Side chain edits in a minibinder for nodulation protein A

An arginine projects from a helix of nodulation protein A from Mesorhizobium sp., offering a partner both a positive charge and a long stalk to lean against. Around it lie a nonpolar patch, a loop and a strand, and together they form the site for a 93-residue helical minibinder. Every structure and binding outcome here is computed, and none is measured.

Target sequence: MRSAVQWRLCWENDLQLTDHVELSDFFRKIYGRIGSFDAKPFEGGRSWAGARPEVRLIASDAQGIAAHVGILRRFIKVGEVDFLVAELGLYGVRPDLEKLGISFSMRMVHPVLQQLAVPFAFGTVRHAMRSHVERFCREGIAAIVPGVKVRSSRANVHHDLPSTRLEDVIVLVSPIGRSIDEWPPGDVIDRNGSEL

Starting binder: SIFESINRYALIDLLLYILSFLLSDKDLKKIAKELIKAVDSPEKIVKVFVKYFAPKVKDPDIIEKNKDLKKALNYLKDYGYGEDYQKFFDEER

The predicted pose of the binder on its target:
């Protein structure tokens, strides 16, 4: 019997330098496939690009780190409403595990989101990833918020670019013990900082 | 602990992904509820999965013709649930 992929929950304060180095190597491999610009934040043992996670879900197997999801409670502004969410981001999966059910696993994170006592989970994904997230919408555990743009700060490592940007991305939300109808109206979502 | 439940929910997502190649969204919503009720035991989770999966793959070409399905099913078998899968699959036949 092979070693199963096992997820563990890590609070950010419990990570050691060696954990950050291992994660930075993992992220450089994952984001380096997109381009050198996307891998640059993870140079020097850094294990986050923009906003730093509050808690991480890390999958490992016999080959090392297999997948990662970061979670950060933050206030965002949707239209005129400022409220608390849990942002999901900093997602990565080792290439040999792509197109398996562990990609964008929303059910795995739901118990953690319930413990964090937030009304919604929130995340942004590139339009190229739409088909990957639509499964969760069809299963009724998430919804795409149409017609919105997201204002974000850029990560400091990209300091020669504008300090903020308005992005056209897919906004995915998951209500936690609530109805999606409780999501506030608005066509701009201010992240109040960098993307996770 | 929450750590242990995380892995059982991750297993449920893998199984629903596999079933999504073969079943409608309406069926998947129903099956997801049944899988969540079994969340306390990986053995029970796999048993529920096989109950819905085995009838749909009586023709082995169904798996062989779909590389993504084949990859995900092989991962499930290699991921430490192959014995439970084979046991319950044989029982459904």
């Amino acid at each position: 019997m092979r070693s199963a992929v096992q997820w563990r929950l890590c609070w950010e304060n419990d990570l050691q330098l060696t954990d950050h180095v291992e994660l930075s190597d993992f992220f450089r491999k994952i984001y380096g496939r997109i381009g050198s610009f996307d891998a640059k934040p993870f140079e020097g043992g850094r294990s986050w690009a923009g906003a730093r996670p509050e808690v991480r879900l890390i999958a490992s197997d016999a080959q090392g780190i297999a997948a990662h999801v970061g979670i950060l409670r933050r206030f965002i502004k949707v239209g005129e409403v400022d409220f608390l969410v849990a942002e999901l981001g900093l997602y990565g999966v080792r290439p040999d595990l792509e197109k398996l059910g562990i990609s964008f696993s929303m059910r795995m994170v739901h118990p953690v989101l319930q413990q964090l006592a937030v009304p919604f989970a929130f995340g942004t994904v590139r339009h190229a990833m739409r088909s990957h997230v639509e499964r969760f919408c069809r299963e009724g555990i998430a919804a795409i918020v149409p017609g919105v743009k997201v204002r974000s700060s850029r990560a400091n490592v990209h300091h020669d670019l504008p300090s903020t940007r308005l992005e056209d991305v897919i906004v995915l939300v998951s209500p936690i013990g609530r109805s999606i109808d409780e999501w506030p109206p608005g066509d701009v979502i201010d992240r109040n900082g960098s993307e996770l | 602990s929450i750590f242990e439940s995380i892995n059982r929910y991750a297993l449920i997502d893998l199984l629903l992904y596999i079933l999504s190649f073969l079943l409608s969204d309406k069926d998947l919503k129903k099956i997801a509820k049944e899988l969540i009720k079994a969340v306390d035991s990986p053995e029970k989770i796999v048993k529920v999965f096989v109950k819905y999966f085995a009838p749909k793959v009586k023709d082995p070409d169904i798996i062989e013709k779909n590389k993504d399905l084949k990859k995900a099913l092989n991962y499930l078998k290699d991921y430490g649930y192959g014995e439970d899968y084979q046991k319950f699959f044989d029982e459904e036949r």

That arginine is the target's Arg107, and it faces the binder's first helix. Each variant is made from, and compared with, the best design so far, called the baseline.

The edit p.Tyr9Asp is predicted to bind far worse. The tyrosine, in the first helix, rests against target Arg107, Met108 and Pro111, whereas the aspartate variant cannot be placed reliably. A small charged group probably cannot cover this largely nonpolar surface as a ring does.

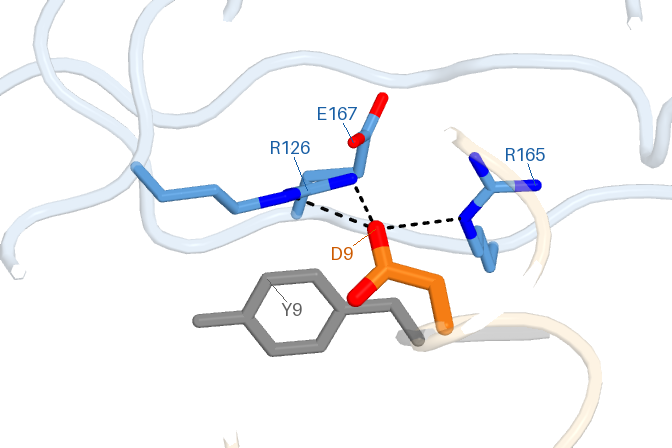
The edit p.Tyr9Asp, with the old binder laid onto the new pose: old side chain gray, new one orange, and target Arg126, Arg165 and Glu167 blue. Throughout, dashed lines are the polar contacts of just the one model drawn; a bond that most other predictions lack is treated as absent in the text.

In the same helix, p.Asn7Leu comes out far behind. The asparagine touches target Gln6 and Trp7 and hydrogen bonds to the Trp7 backbone. Leucine is similar in size but cannot make that bond, and no dependable binding arrangement emerges.

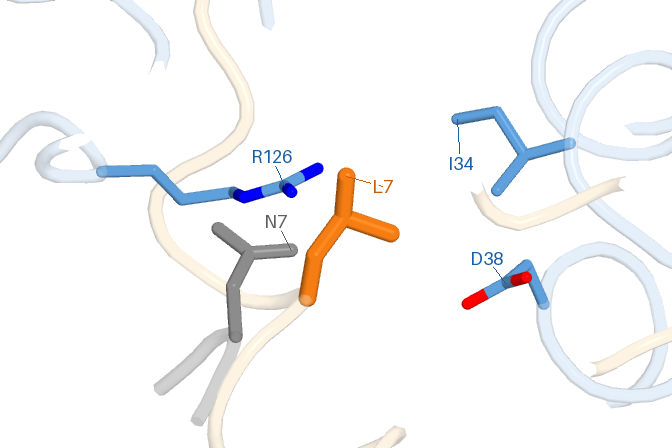
The edit p.Asn7Leu, old binder overlaid on the new pose, with target Ile34, Asp38 and Arg126.

With p.Gly80Ser, predicted binding is essentially unchanged. Neither residue at this binder loop position keeps a steady hold on the target. Contacts elsewhere come and go, and the glycine stays.

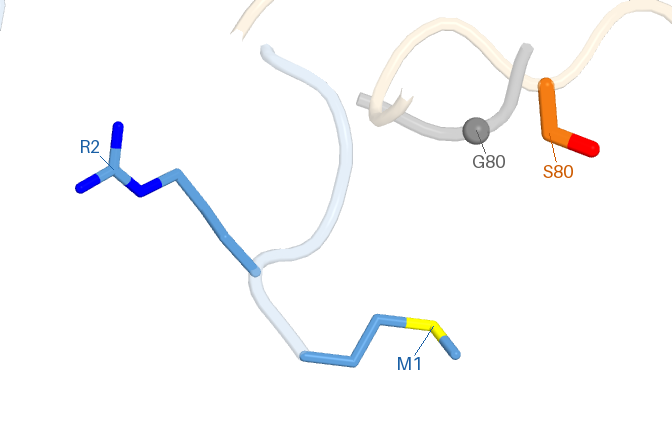
The edit p.Gly80Ser with target Met1 and Arg2.

The p.Asn7His variant is expected to be a much weaker binder. Its position on the target is uncertain. Histidine can form hydrogen bonds, but its ring may not fit where asparagine meets the target strand.

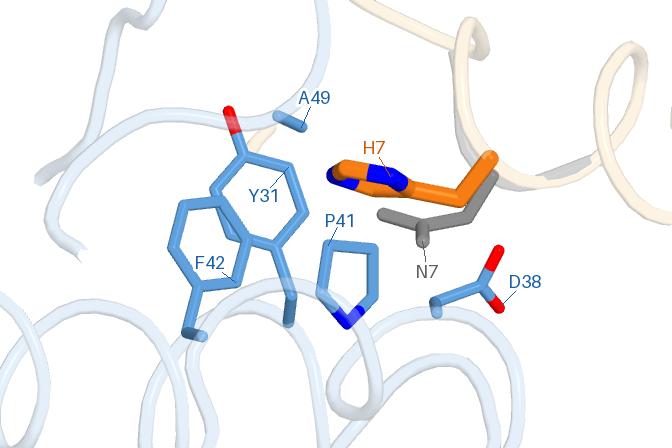
The edit p.Asn7His, old binder overlaid on the new pose, with target Tyr31, Asp38 and Phe42.

Together, p.Asn7Lys and p.Tyr79Leu score far below the baseline. Binder Tyr79, in the fifth helix, touches target Ala4 and bonds to the Val5 backbone, so both edits replace partners of the target's main chain. No reliable complex is predicted, and their effects cannot be separated.

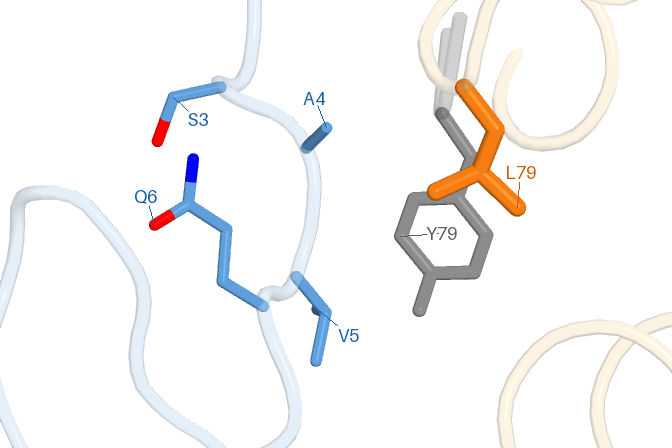
The edit p.Tyr79Leu with target Ser3, Ala4, Val5 and Gln6.

With p.Tyr75Ile, predicted binding is sharply reduced. This fifth-helix tyrosine nestles against target Val5, Leu97 and Leu100, while the isoleucine variant finds no convincing placement. Being nonpolar seems insufficient here, and the ring's reach or flat shape may matter.

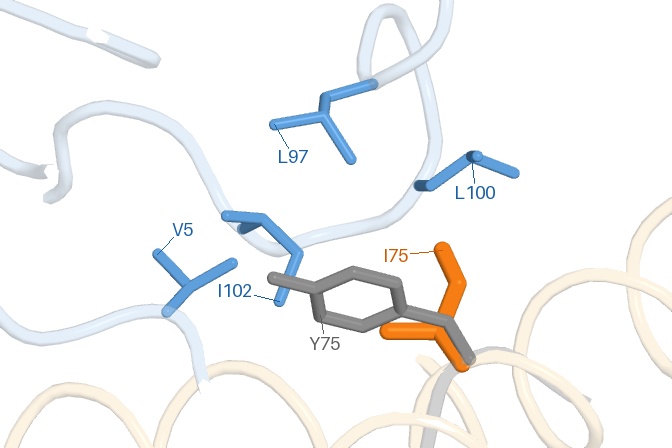
The edit p.Tyr75Ile with target Val5, Leu97, Leu100 and Ile102.

The pair p.Lys71Glu and p.Tyr79Gln is predicted to bind worse. Binder Lys71, also in the fifth helix, lies against target Leu100 and bonds to the backbone of Asp96 and Glu98. Glutamate trades these contacts for a salt bridge with target Arg2. The glutamine keeps the tyrosine's contacts and adds a bond to the target's Ser3 backbone. Neither edit alone can be assigned the loss.

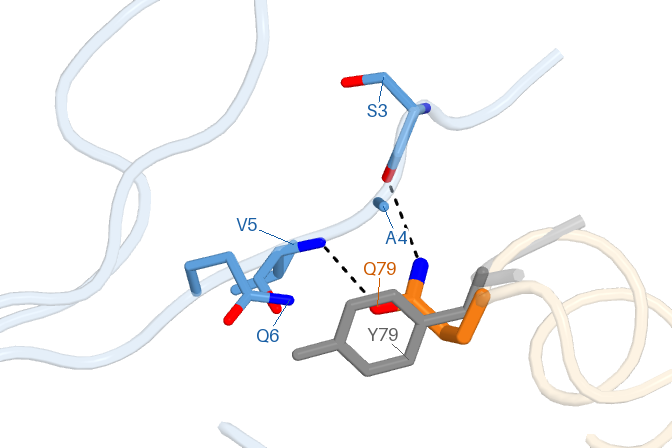
The edit p.Tyr79Gln with target Ser3, Ala4, Val5 and Gln6.

The pair p.Tyr75Phe and p.Tyr79Gln comes out ahead in the prediction. Phenylalanine keeps a ring against target Val5 and Leu100, and glutamine preserves the contact with Ala4 and the bond to the Val5 backbone. Shedding a hydroxyl may suit the nonpolar patch, and a flexible amide may suit the backbone, but the gain belongs to the pair. Both edits enter the baseline.

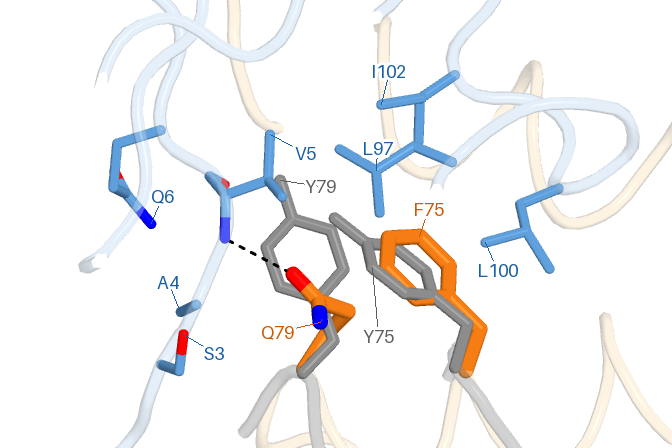
The edits p.Tyr75Phe and p.Tyr79Gln with target Ala4, Val5, Leu97 and Leu100.

Near the start of the first helix, p.Phe3Asp is predicted to bind far better. Phenylalanine simply leans on target Leu9, whereas aspartate bonds to that residue's backbone and forms a salt bridge with target Arg8. Binder Ser5 also gains contact with target Pro111, and binder Ile6 with target Leu57 and Val112. A polar anchor on the strand may help seat the helix. The edit is carried forward.

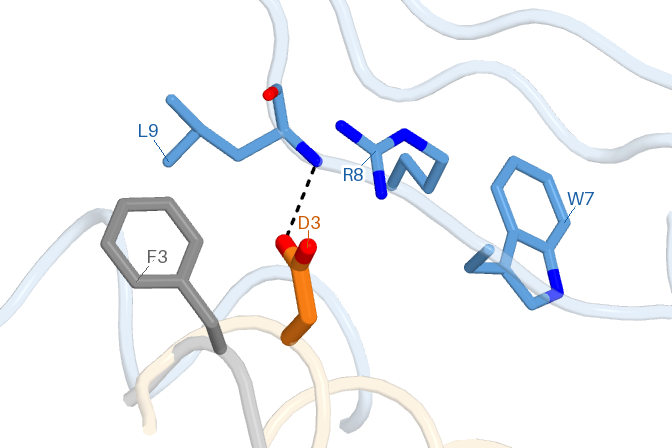
The edit p.Phe3Asp with target Trp7, Arg8 and Leu9.

The p.Asn7Glu variant scores far below this baseline. Glutamate still touches target Trp7 and bonds to its backbone, so the local contacts do not explain the drop. Farther away, binder Leu16 loses target Arg107 and binder Lys29 loses target Glu139, suggesting that the added length or charge shifts the binder.

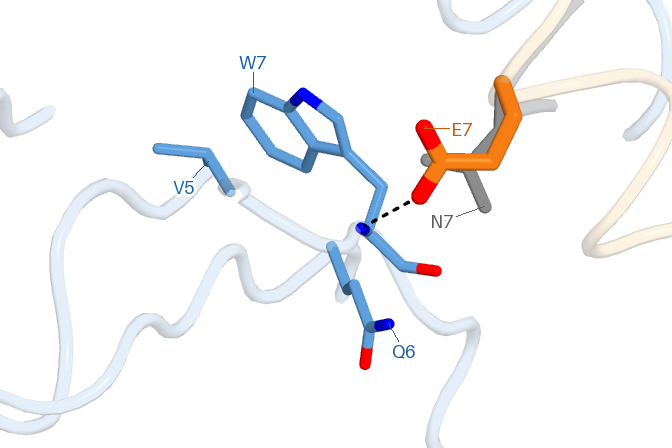
The edit p.Asn7Glu with target Val5, Gln6 and Trp7.

Combining p.Asp3Met and p.Asp13Ser greatly reduces predicted binding. Methionine lies along target Trp7, Arg8 and Leu9 without the salt bridge or backbone bond. Binder Asp13, in the first helix, pairs with the charge of target Arg107 and bonds to Ser105 and the backbone of Arg107 and Met108. Serine bonds to target Ser103 and Phe104 instead. Losing the charged partners of both arginines plausibly hurts, though each edit's share is unknown.

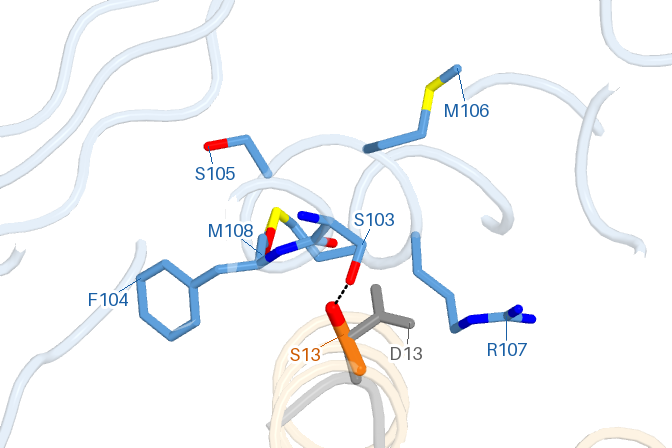
The edit p.Asp13Ser with target Ser103, Phe104, Ser105 and Arg107.

In the second helix, p.Ala32Gly scores about level with the baseline. Alanine only grazes target Arg107 and glycine makes no lasting contact, so there seems little to lose. Alanine is retained.

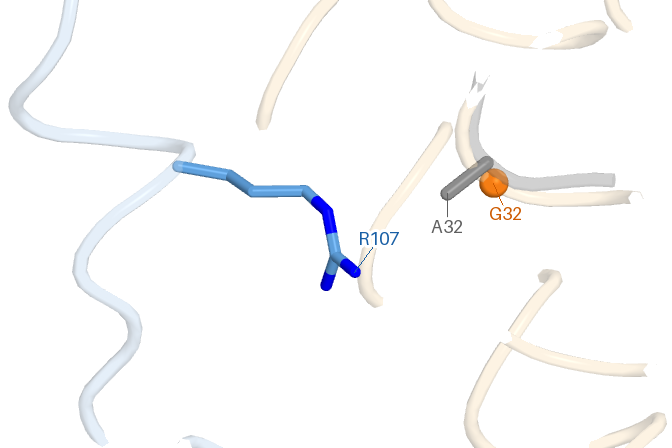
The edit p.Ala32Gly with target Arg107.

The variant with p.Asp3Ile and p.Tyr9Asp is expected to be a much weaker binder. It removes both the charge facing target Arg8 and the ring covering target Arg107, Met108, His110 and Pro111, leaving the docking unresolved. This agrees with the result for p.Tyr9Asp alone, but says little about the isoleucine.

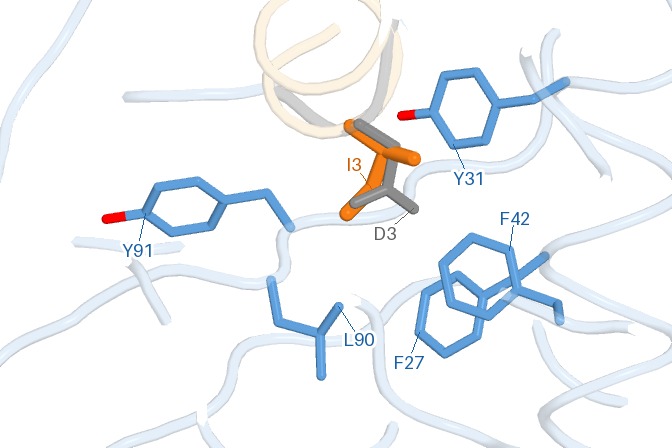
The edit p.Asp3Ile, old binder overlaid on the new pose, with target Phe27, Tyr31 and Phe42.

With p.Lys71Ile, predicted binding hardly moves. Isoleucine gives up the lysine's bond to the target's Glu98 backbone and only brushes Leu100, while binder Tyr17 loses hold of target Lys99. These loop contacts appear dispensable here. The baseline keeps its lysine.

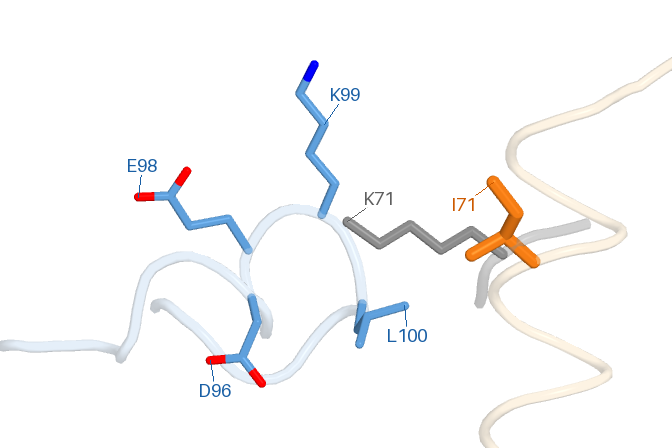
The edit p.Lys71Ile with target Asp96, Glu98, Lys99 and Leu100.

The edit p.Asp13Trp comes out behind in the prediction. Tryptophan reaches target Arg135, Phe136 and Glu139 and bonds to the Ser103 backbone, but forfeits the aspartate's hydrogen bonds and its salt bridge with Arg107. Binder Ile2 and Ser5 also lose target Pro111. The new packing apparently does not repay those losses.

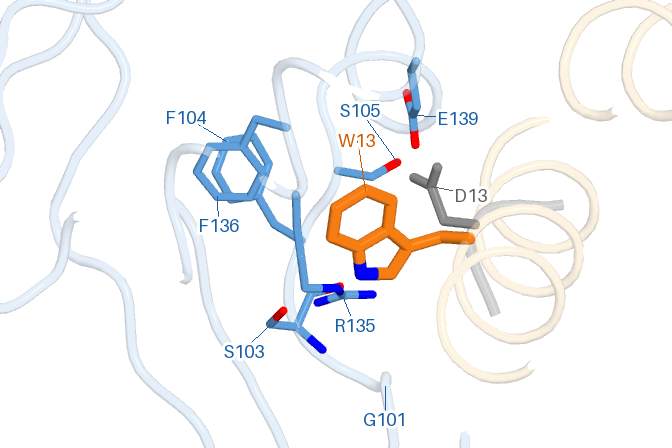
The edit p.Asp13Trp with target Ser103, Ser105, Arg135, Phe136 and Glu139.

The p.Lys71Arg variant is predicted to bind about as well as the baseline. Arginine keeps the contact with target Leu100 and extends the backbone bonding from Glu98 to Asp96 and Lys99, but sits near the positive charge of target Arg2. Repulsion may offset the bonds, or they may count for little, as the isoleucine variant suggests. The edit is not kept.

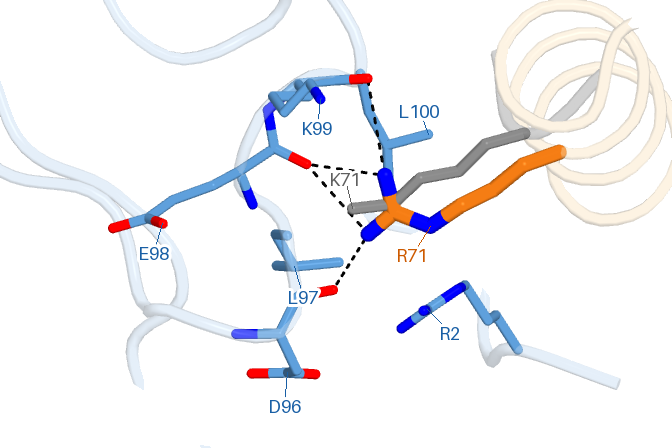
The edit p.Lys71Arg with target Arg2, Asp96, Glu98, Lys99 and Leu100.

With p.Ser5Glu, in the first helix, predicted binding is improved. Both serine and glutamate rest against target Pro111, so the contacts offer no clear explanation. Glutamate generally favors a helix more than serine does, which could contribute. The edit is carried forward.

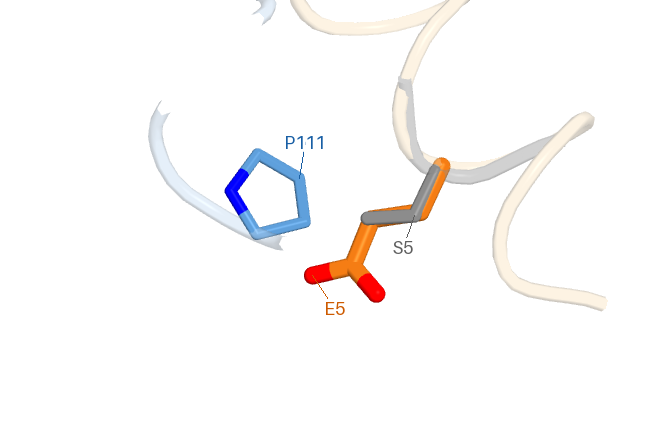
The edit p.Ser5Glu with target Pro111.

The best design overall carries p.Phe3Asp, p.Ser5Glu, p.Tyr75Phe and p.Tyr79Gln. It is predicted to bind far better than the start, and its interface is modelled with confidence.

Final binder: SIDEEINRYALIDLLLYILSFLLSDKDLKKIAKELIKAVDSPEKIVKVFVKYFAPKVKDPDIIEKNKDLKKALNFLKDQGYGEDYQKFFDEER

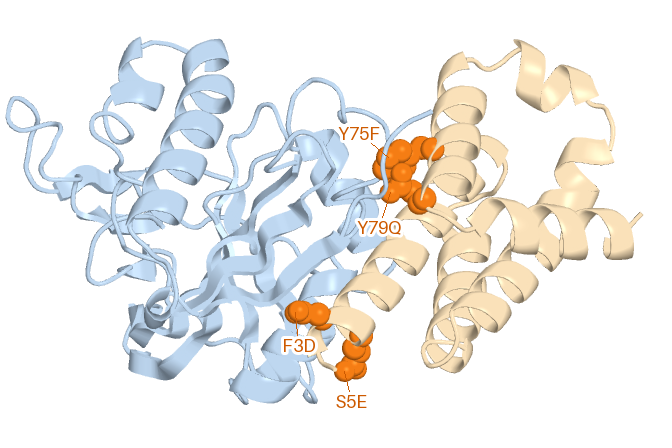
The whole final complex, target pale blue and binder pale orange, with side chains that differ from the start as orange spheres.

The predictions favor a binder whose first helix combines polar anchors with nonpolar packing. They prefer aspartate at position 3, beside target Arg8 and the Leu9 backbone, and asparagine at 7, against the Trp7 backbone. Tyrosine at 9 covers target Arg107 and Pro111, and aspartate at 13 meets Ser105 and Arg107. Binder Ile2, Ile6, Ala10, Leu16 and Tyr17 supply the surrounding packing, though no variant tests them. Glutamate is preferred to serine at 5.

In the fifth helix, the predictions favor an aromatic ring at 75 against target Val5 and Leu100, and a partner for the target backbone at 79, with phenylalanine and glutamine the best combination tried. Position 71 accepts lysine, arginine or isoleucine, and the small edits at 32 and 80 make little difference. The edits to avoid are those that replace Asn7, put aspartate at 9 or isoleucine at 75, or trade the aspartates at 3 and 13 for nonpolar bulk.